# Reshaping a nanobody interface against a MarR family regulator

The target, a MarR family winged helix-turn-helix transcriptional regulator from Lactobacillaceae: MNILRAEKKMLSNSEYNDLSPKDLHLIHLIGKMETITVSNLASSVGTTKSTITKSINILFKKGYVIRRRNLSDRRYVYISLSKKGITLFNINDKLHDQIINKLLEEFNEREKEKFKNGILSINTELLNYI

The starting binder, a nanobody of 122 residues: QVQLQESGGGLVQAGGSLRLSCAASGTDIYFHDSGWYRQAPGKERELVASILSRGGTTYADSVKGRFTISRDNAKNTVYLQMNSLKPEDTAVYYCAVLISYYGDNPDDYIYWGQGTQVTVSS

The site centered on target residues I66 to R74, a strand and loop rich in arginine that also carried L71. Around them lay E34, T35, Y78 and the helical residues F60, K83 and I86. The nanobody approached with its three complementarity-determining regions (CDRs) and part of its framework. Residues are numbered sequentially along each chain, without an antibody numbering scheme.

All structures and binding effects described here were computed, and none was measured. Each variant was made from, and compared with, the best design up to that point, called the template.

## 1. D104W

The CDR3 substitution D104W ranked about the same as the starting design, which remained the template. Binder D104 had only grazed target F60. Tryptophan could in principle pair with that ring, but the variant had no reliable pose to show whether it did.

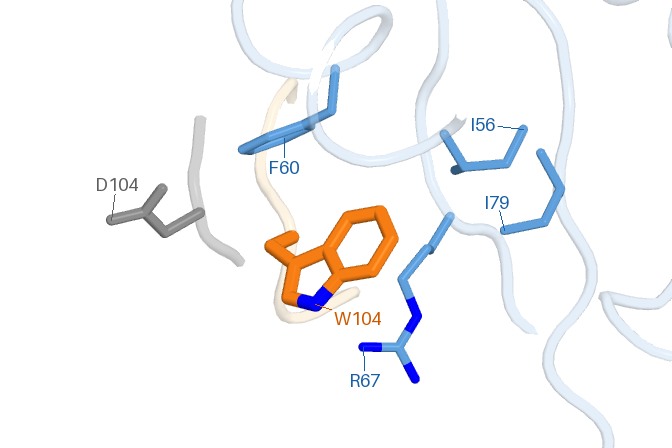
D104W near target F60 and R67, with the old side chain gray, the new one orange and target residues blue. Here and below, any dashes link polar atoms that lie close in one sampled model; the text follows the consensus of the predictions, so the two can differ.

## 2. G56R + D108Y

Combining G56R in CDR2 with D108Y in CDR3 gave a variant that ranked worse and was set aside. Binder G56 had lain at the edge of target E34, while D108 had formed salt bridges with target R69 and R74. Tyrosine removed that negative charge, and arginine added a positive one near an already basic site. Either could have hurt, and the uncertain pose left the blame undivided.

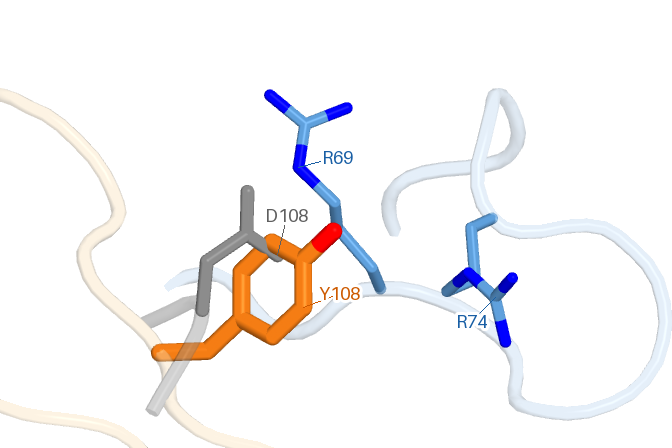
D108Y with target R69 and R74.

## 3. D108T

On its own, D108T also ranked worse, so the aspartate stayed. The variant could not be placed on the target with confidence. Threonine can form hydrogen bonds but cannot balance the charges of target R69 and R74. With both a large and a small neutral residue appearing in poorer variants, the carboxylate was probably what mattered here.

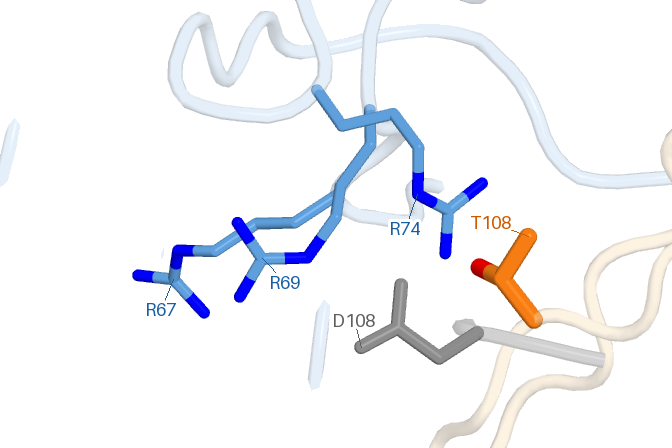
D108T with target R67, R69 and R74.

## 4. F31V + Y101F

The ranking hardly moved with F31V in CDR1 and Y101F in CDR3, and neither was kept. Binder V31 lay against target K83 and I86 as phenylalanine had, suggesting that a smaller hydrophobic group could serve there. Binder position 101 lost its faint contact with target I66.

Elsewhere, binder D28 gained a salt bridge to target K83, and binder D33 met target L71. Binder Y102 lost its packing against target S82, however, and D108 lost its salt bridge to target R74. These gains and losses may have cancelled.

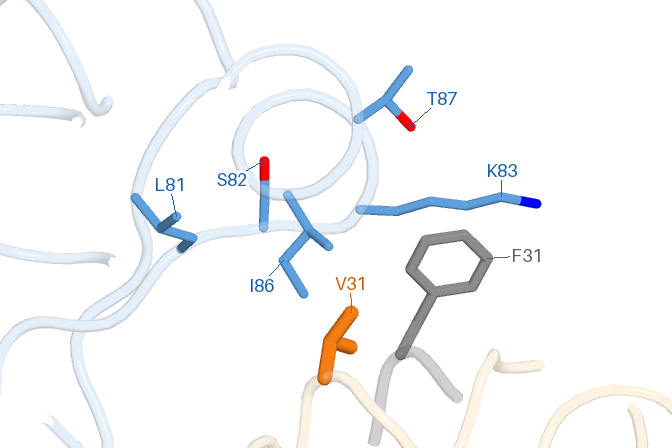
F31V with target S82, K83 and I86.

## 5. L52N

L52N, in CDR2, ranked worse and was dropped. The leucine had rested against target E34, whose side chain offers a short hydrocarbon stem beneath its charge. Asparagine is close to leucine in size but polar, so it may have suited that surface less well. No dependable pose emerged to confirm this.

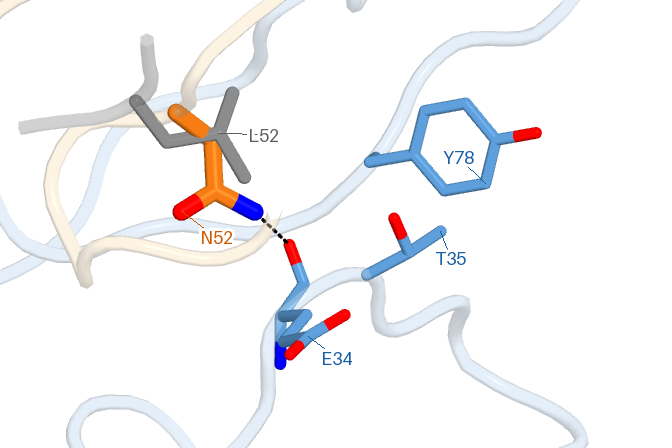
L52N with target E34, T35 and Y78.

## 6. L52A

A second substitution at this position, L52A, likewise ranked worse and left the binding mode unresolved. Alanine is nonpolar, but probably too short to reach target E34 as leucine had. Together, the two variants suggested that binder position 52 needed both bulk and hydrophobic character. Leucine was retained.

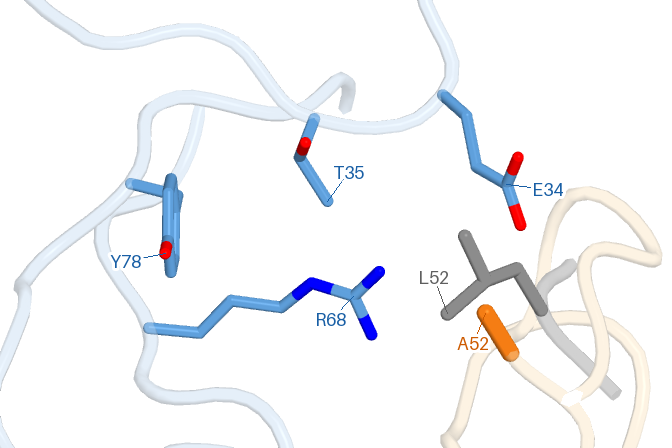
L52A with target E34, T35, R68 and Y78.

## 7. F31T

With F31T, the nanobody ranked worse, and the template was unchanged. Binder F31 had covered target K83 and I86, whereas the threonine variant gave no trustworthy pose. Threonine has nearly the shape of valine, which had been tolerated alongside Y101F, but carries a hydroxyl in place of a methyl. Polarity was therefore a likelier problem than size.

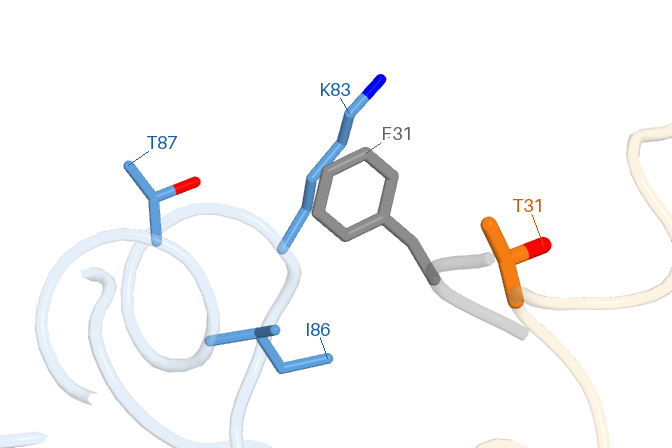
F31T with target K83, I86 and T87.

## 8. I110P

The CDR3 variant I110P ranked worse and was not pursued. Binder I110 had made only glancing contact with target L71 and R74, which seemed too little to explain the decline. Proline restricts the backbone and removes its amide hydrogen, so it may have distorted the loop that carried binder D108. The pose was too uncertain to tell.

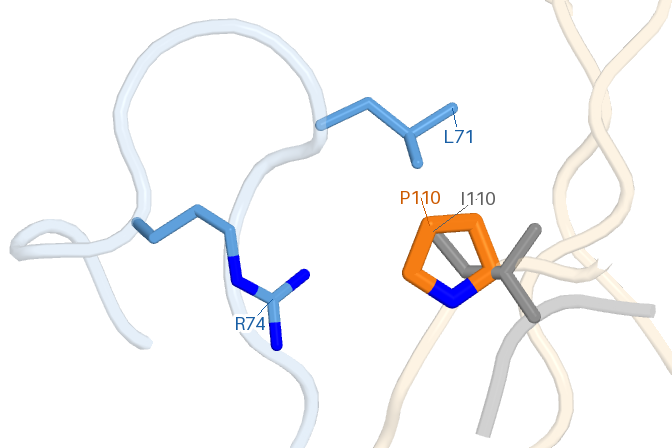
I110P with target L71 and R74.

## 9. G55S + G103P

Replacing two glycines, through G55S in CDR2 and G103P in CDR3, produced a variant that ranked better and became the template. Binder position 55 had no lasting target contact before or after, and position 103 merely traded a light touch on target F60 for one on R67.

The larger change was a shift of the whole pose. The backbone of binder Y30 gained a hydrogen bond to target R68, and binder F31 extended onto target I66 and S82. Binder D33 gave up its salt bridge to target R68 and its hydrogen bond to Y78, while binder L52 left target E34. Less flexible loops may have favored this arrangement, but neither substitution could be credited alone.

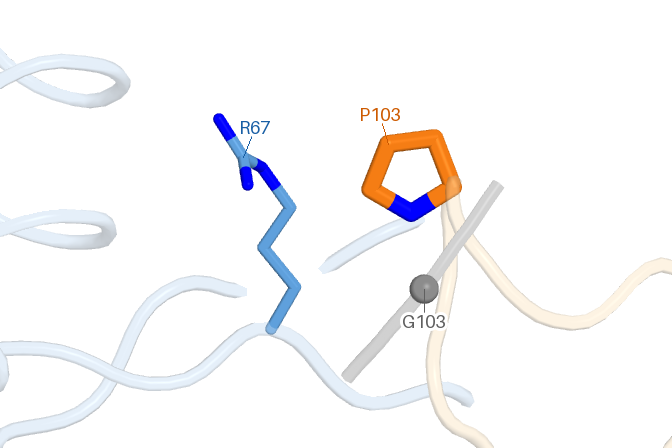
G103P near target R67, with the old binder laid onto the new pose.

## 10. Y101E

Y101E made no appreciable difference to the ranking and was not adopted. Neither tyrosine nor glutamate at this CDR3 position held a consistent contact with the target. That probably explained why so large a change in chemistry was tolerated in this pose.

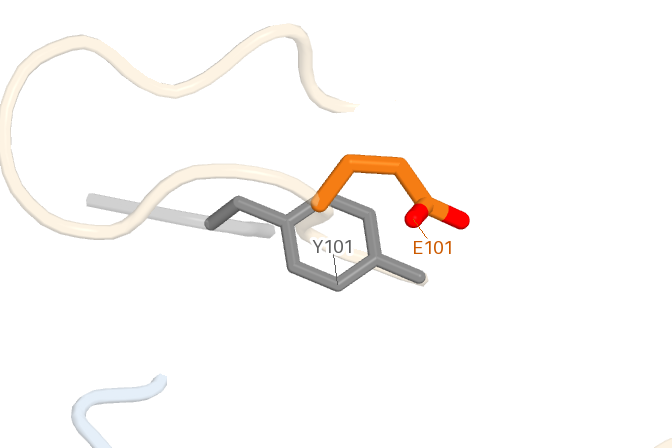
Y101E, with no target residue close enough to be drawn.

## 11. G35S + P103L

The pair G35S in CDR1 and P103L in CDR3 ranked far worse and was discarded. Binder G35 had just reached target L71, and binder P103 had skimmed target R67, but the variant had no credible pose. Serine may have crowded the space beside the target leucine, or losing proline may have loosened CDR3. The two possibilities were not tested separately.

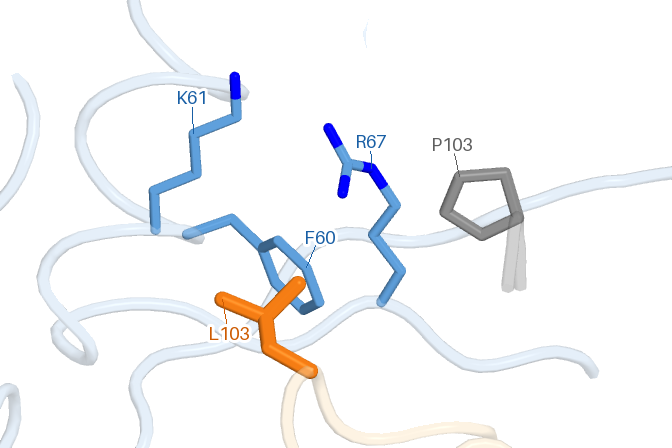
P103L near target F60, K61 and R67, with the variant laid onto the earlier design's pose.

## 12. D33A + S34T + G56I + Y101E

A variant carrying D33A and S34T in CDR1, G56I in CDR2 and Y101E in CDR3 ranked better, and all four substitutions entered the template. Binder D33 had contacted target N70 and L71, with a hydrogen bond to the L71 backbone; alanine kept only the N70 contact. Binder T34 brushed target L71 much as serine had, and E101 still had no stable partner.

Where binder G56 had made no regular contact, isoleucine now lay against target T35 and Y78. Binder S50 and T58 also gained hydrogen bonds to target N70 and S72, respectively, although binder L98 lost contact with N70. The added hydrophobic surface and hydrogen bonds plausibly helped, but the improvement belonged to the set as a whole.

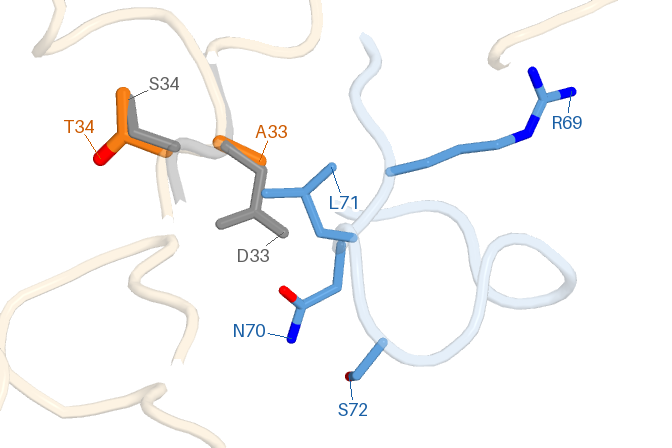
D33A and S34T with target R69, N70, L71 and S72.

## 13. D107N

D107N, in CDR3, ranked level with the template and was not kept. Neither the aspartate nor the asparagine engaged the target persistently. Unlike its neighbor D108, binder D107 apparently contributed little through its charge.

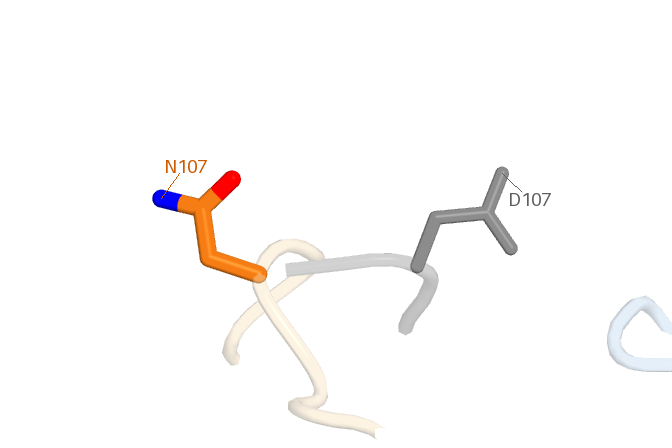
D107N, with the old binder laid onto the new pose and no target residue close enough to be drawn.

## 14. D107E

Lengthening the same side chain with D107E again left the ranking about where it was. Glutamate found no regular partner on the target either. Binder I110 gained contact with target R74, but this brought no evident benefit, and the template stood.

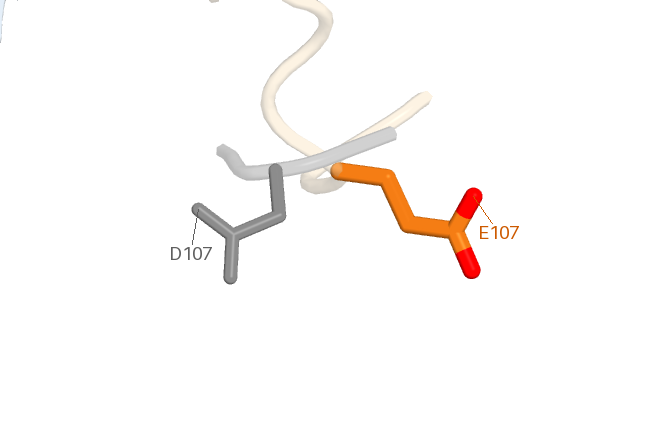
D107E, with the old binder laid onto the new pose and no target residue near enough to show.

## 15. L98N

The CDR3 substitution L98N ranked worse, so leucine remained. Binder L98 had fitted against target R69 and L71, whereas asparagine only grazed L71 and R74. Binder Y37 also lost its contact with target L71, although binder A33 gained one. The likely cause was a polar amide thinning the hydrophobic cluster around the target leucine.

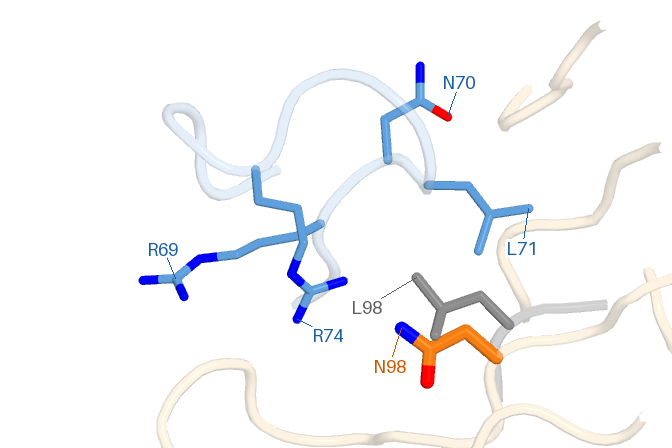
L98N with target R69, N70, L71 and R74.

## 16. S100A

Removing a CDR3 hydroxyl through S100A gave a design that ranked better and took over as the template. Binder S100 had lain against target R68, while alanine met the hydrophobic target I66. Next door, binder E101 now contacted target R67 and formed a backbone-to-backbone hydrogen bond with it. Binder Y102 gained packing against target I66, and binder L52 lost contact with target N70.

The small nonpolar side chain seemed to let CDR3 settle along the target strand. A glutamate that had made no steady contact when introduced thus joined the interface after its neighbor changed.

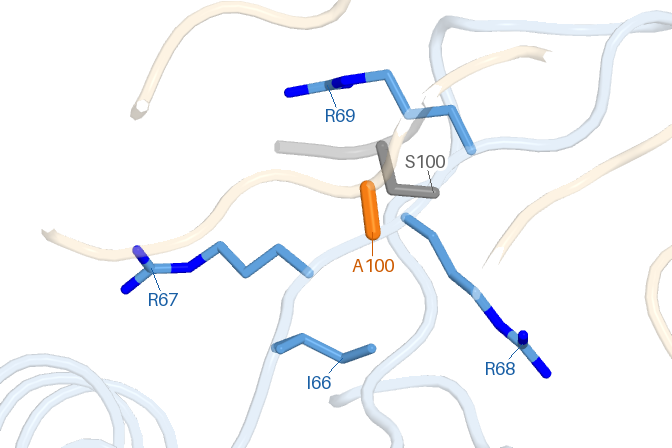
S100A with target I66, R67, R68 and R69.

## 17. D107G

D107G ranked better and was carried forward. Glycine, like aspartate, made no sustained target contact, but the backbone of binder D108 gained a hydrogen bond to target R74. Because asparagine and glutamate had changed little on the preceding template, loss of charge was an unlikely explanation. More probably, glycine allowed a backbone conformation that presented D108 more favorably.

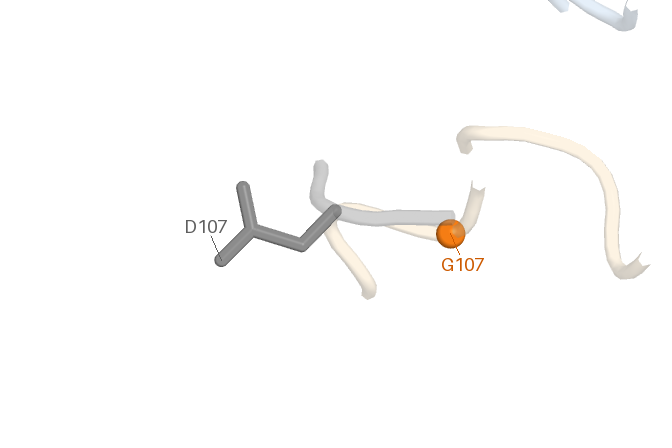
D107G, with no target residue close enough to be drawn.

## The resulting design

The best design was variant 17, which ranked far better than the starting nanobody and had a confidently predicted interface. It carried D33A, S34T, G55S, G56I, S100A, Y101E, G103P and D107G.

Its sequence: QVQLQESGGGLVQAGGSLRLSCAASGTDIYFHATGWYRQAPGKERELVASILSRSITTYADSVKGRFTISRDNAKNTVYLQMNSLKPEDTAVYYCAVLIAEYPDNPGDYIYWGQGTQVTVSS

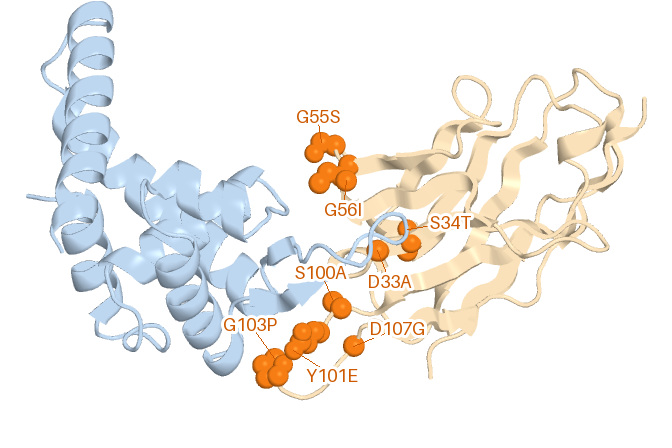
The whole final complex, with the target pale blue, the binder pale orange and side chains that differ from the start shown as orange spheres.

## What the predictions favor

The predictions favored hydrophobic cover for the target's exposed nonpolar surfaces. In the final model, binder Y37, L47, L98 and I110 surrounded target L71. Binder F31 lay across target I66, S82, K83 and I86, while binder L52 and I56 shared target Y78. Position 52 appeared to need a sizeable hydrophobic side chain, and position 100 a small nonpolar one.

The target's arginines were best met by well-placed acids and backbone groups. Binder D108 paired with target R69 and R74, and binder E101 with target R67, while the backbones of binder Y30, F31 and L52 hydrogen-bonded to target R68. Binder R54 paired with target E34, and the hydroxyls of binder S50 and T58 served target N70 and S72. One possible liability remained in the framework, where binder R71 lay close to the like-charged target R68.

Loop shape also appeared to matter. The predictions favored glycine at binder position 107 and, with less certainty because they changed only in pairs, proline at 103 and glycine at 35. They argued against polar replacements at binder positions 31, 52 and 98, shrinking L52, placing proline at 110, and removing the negative charge of D108.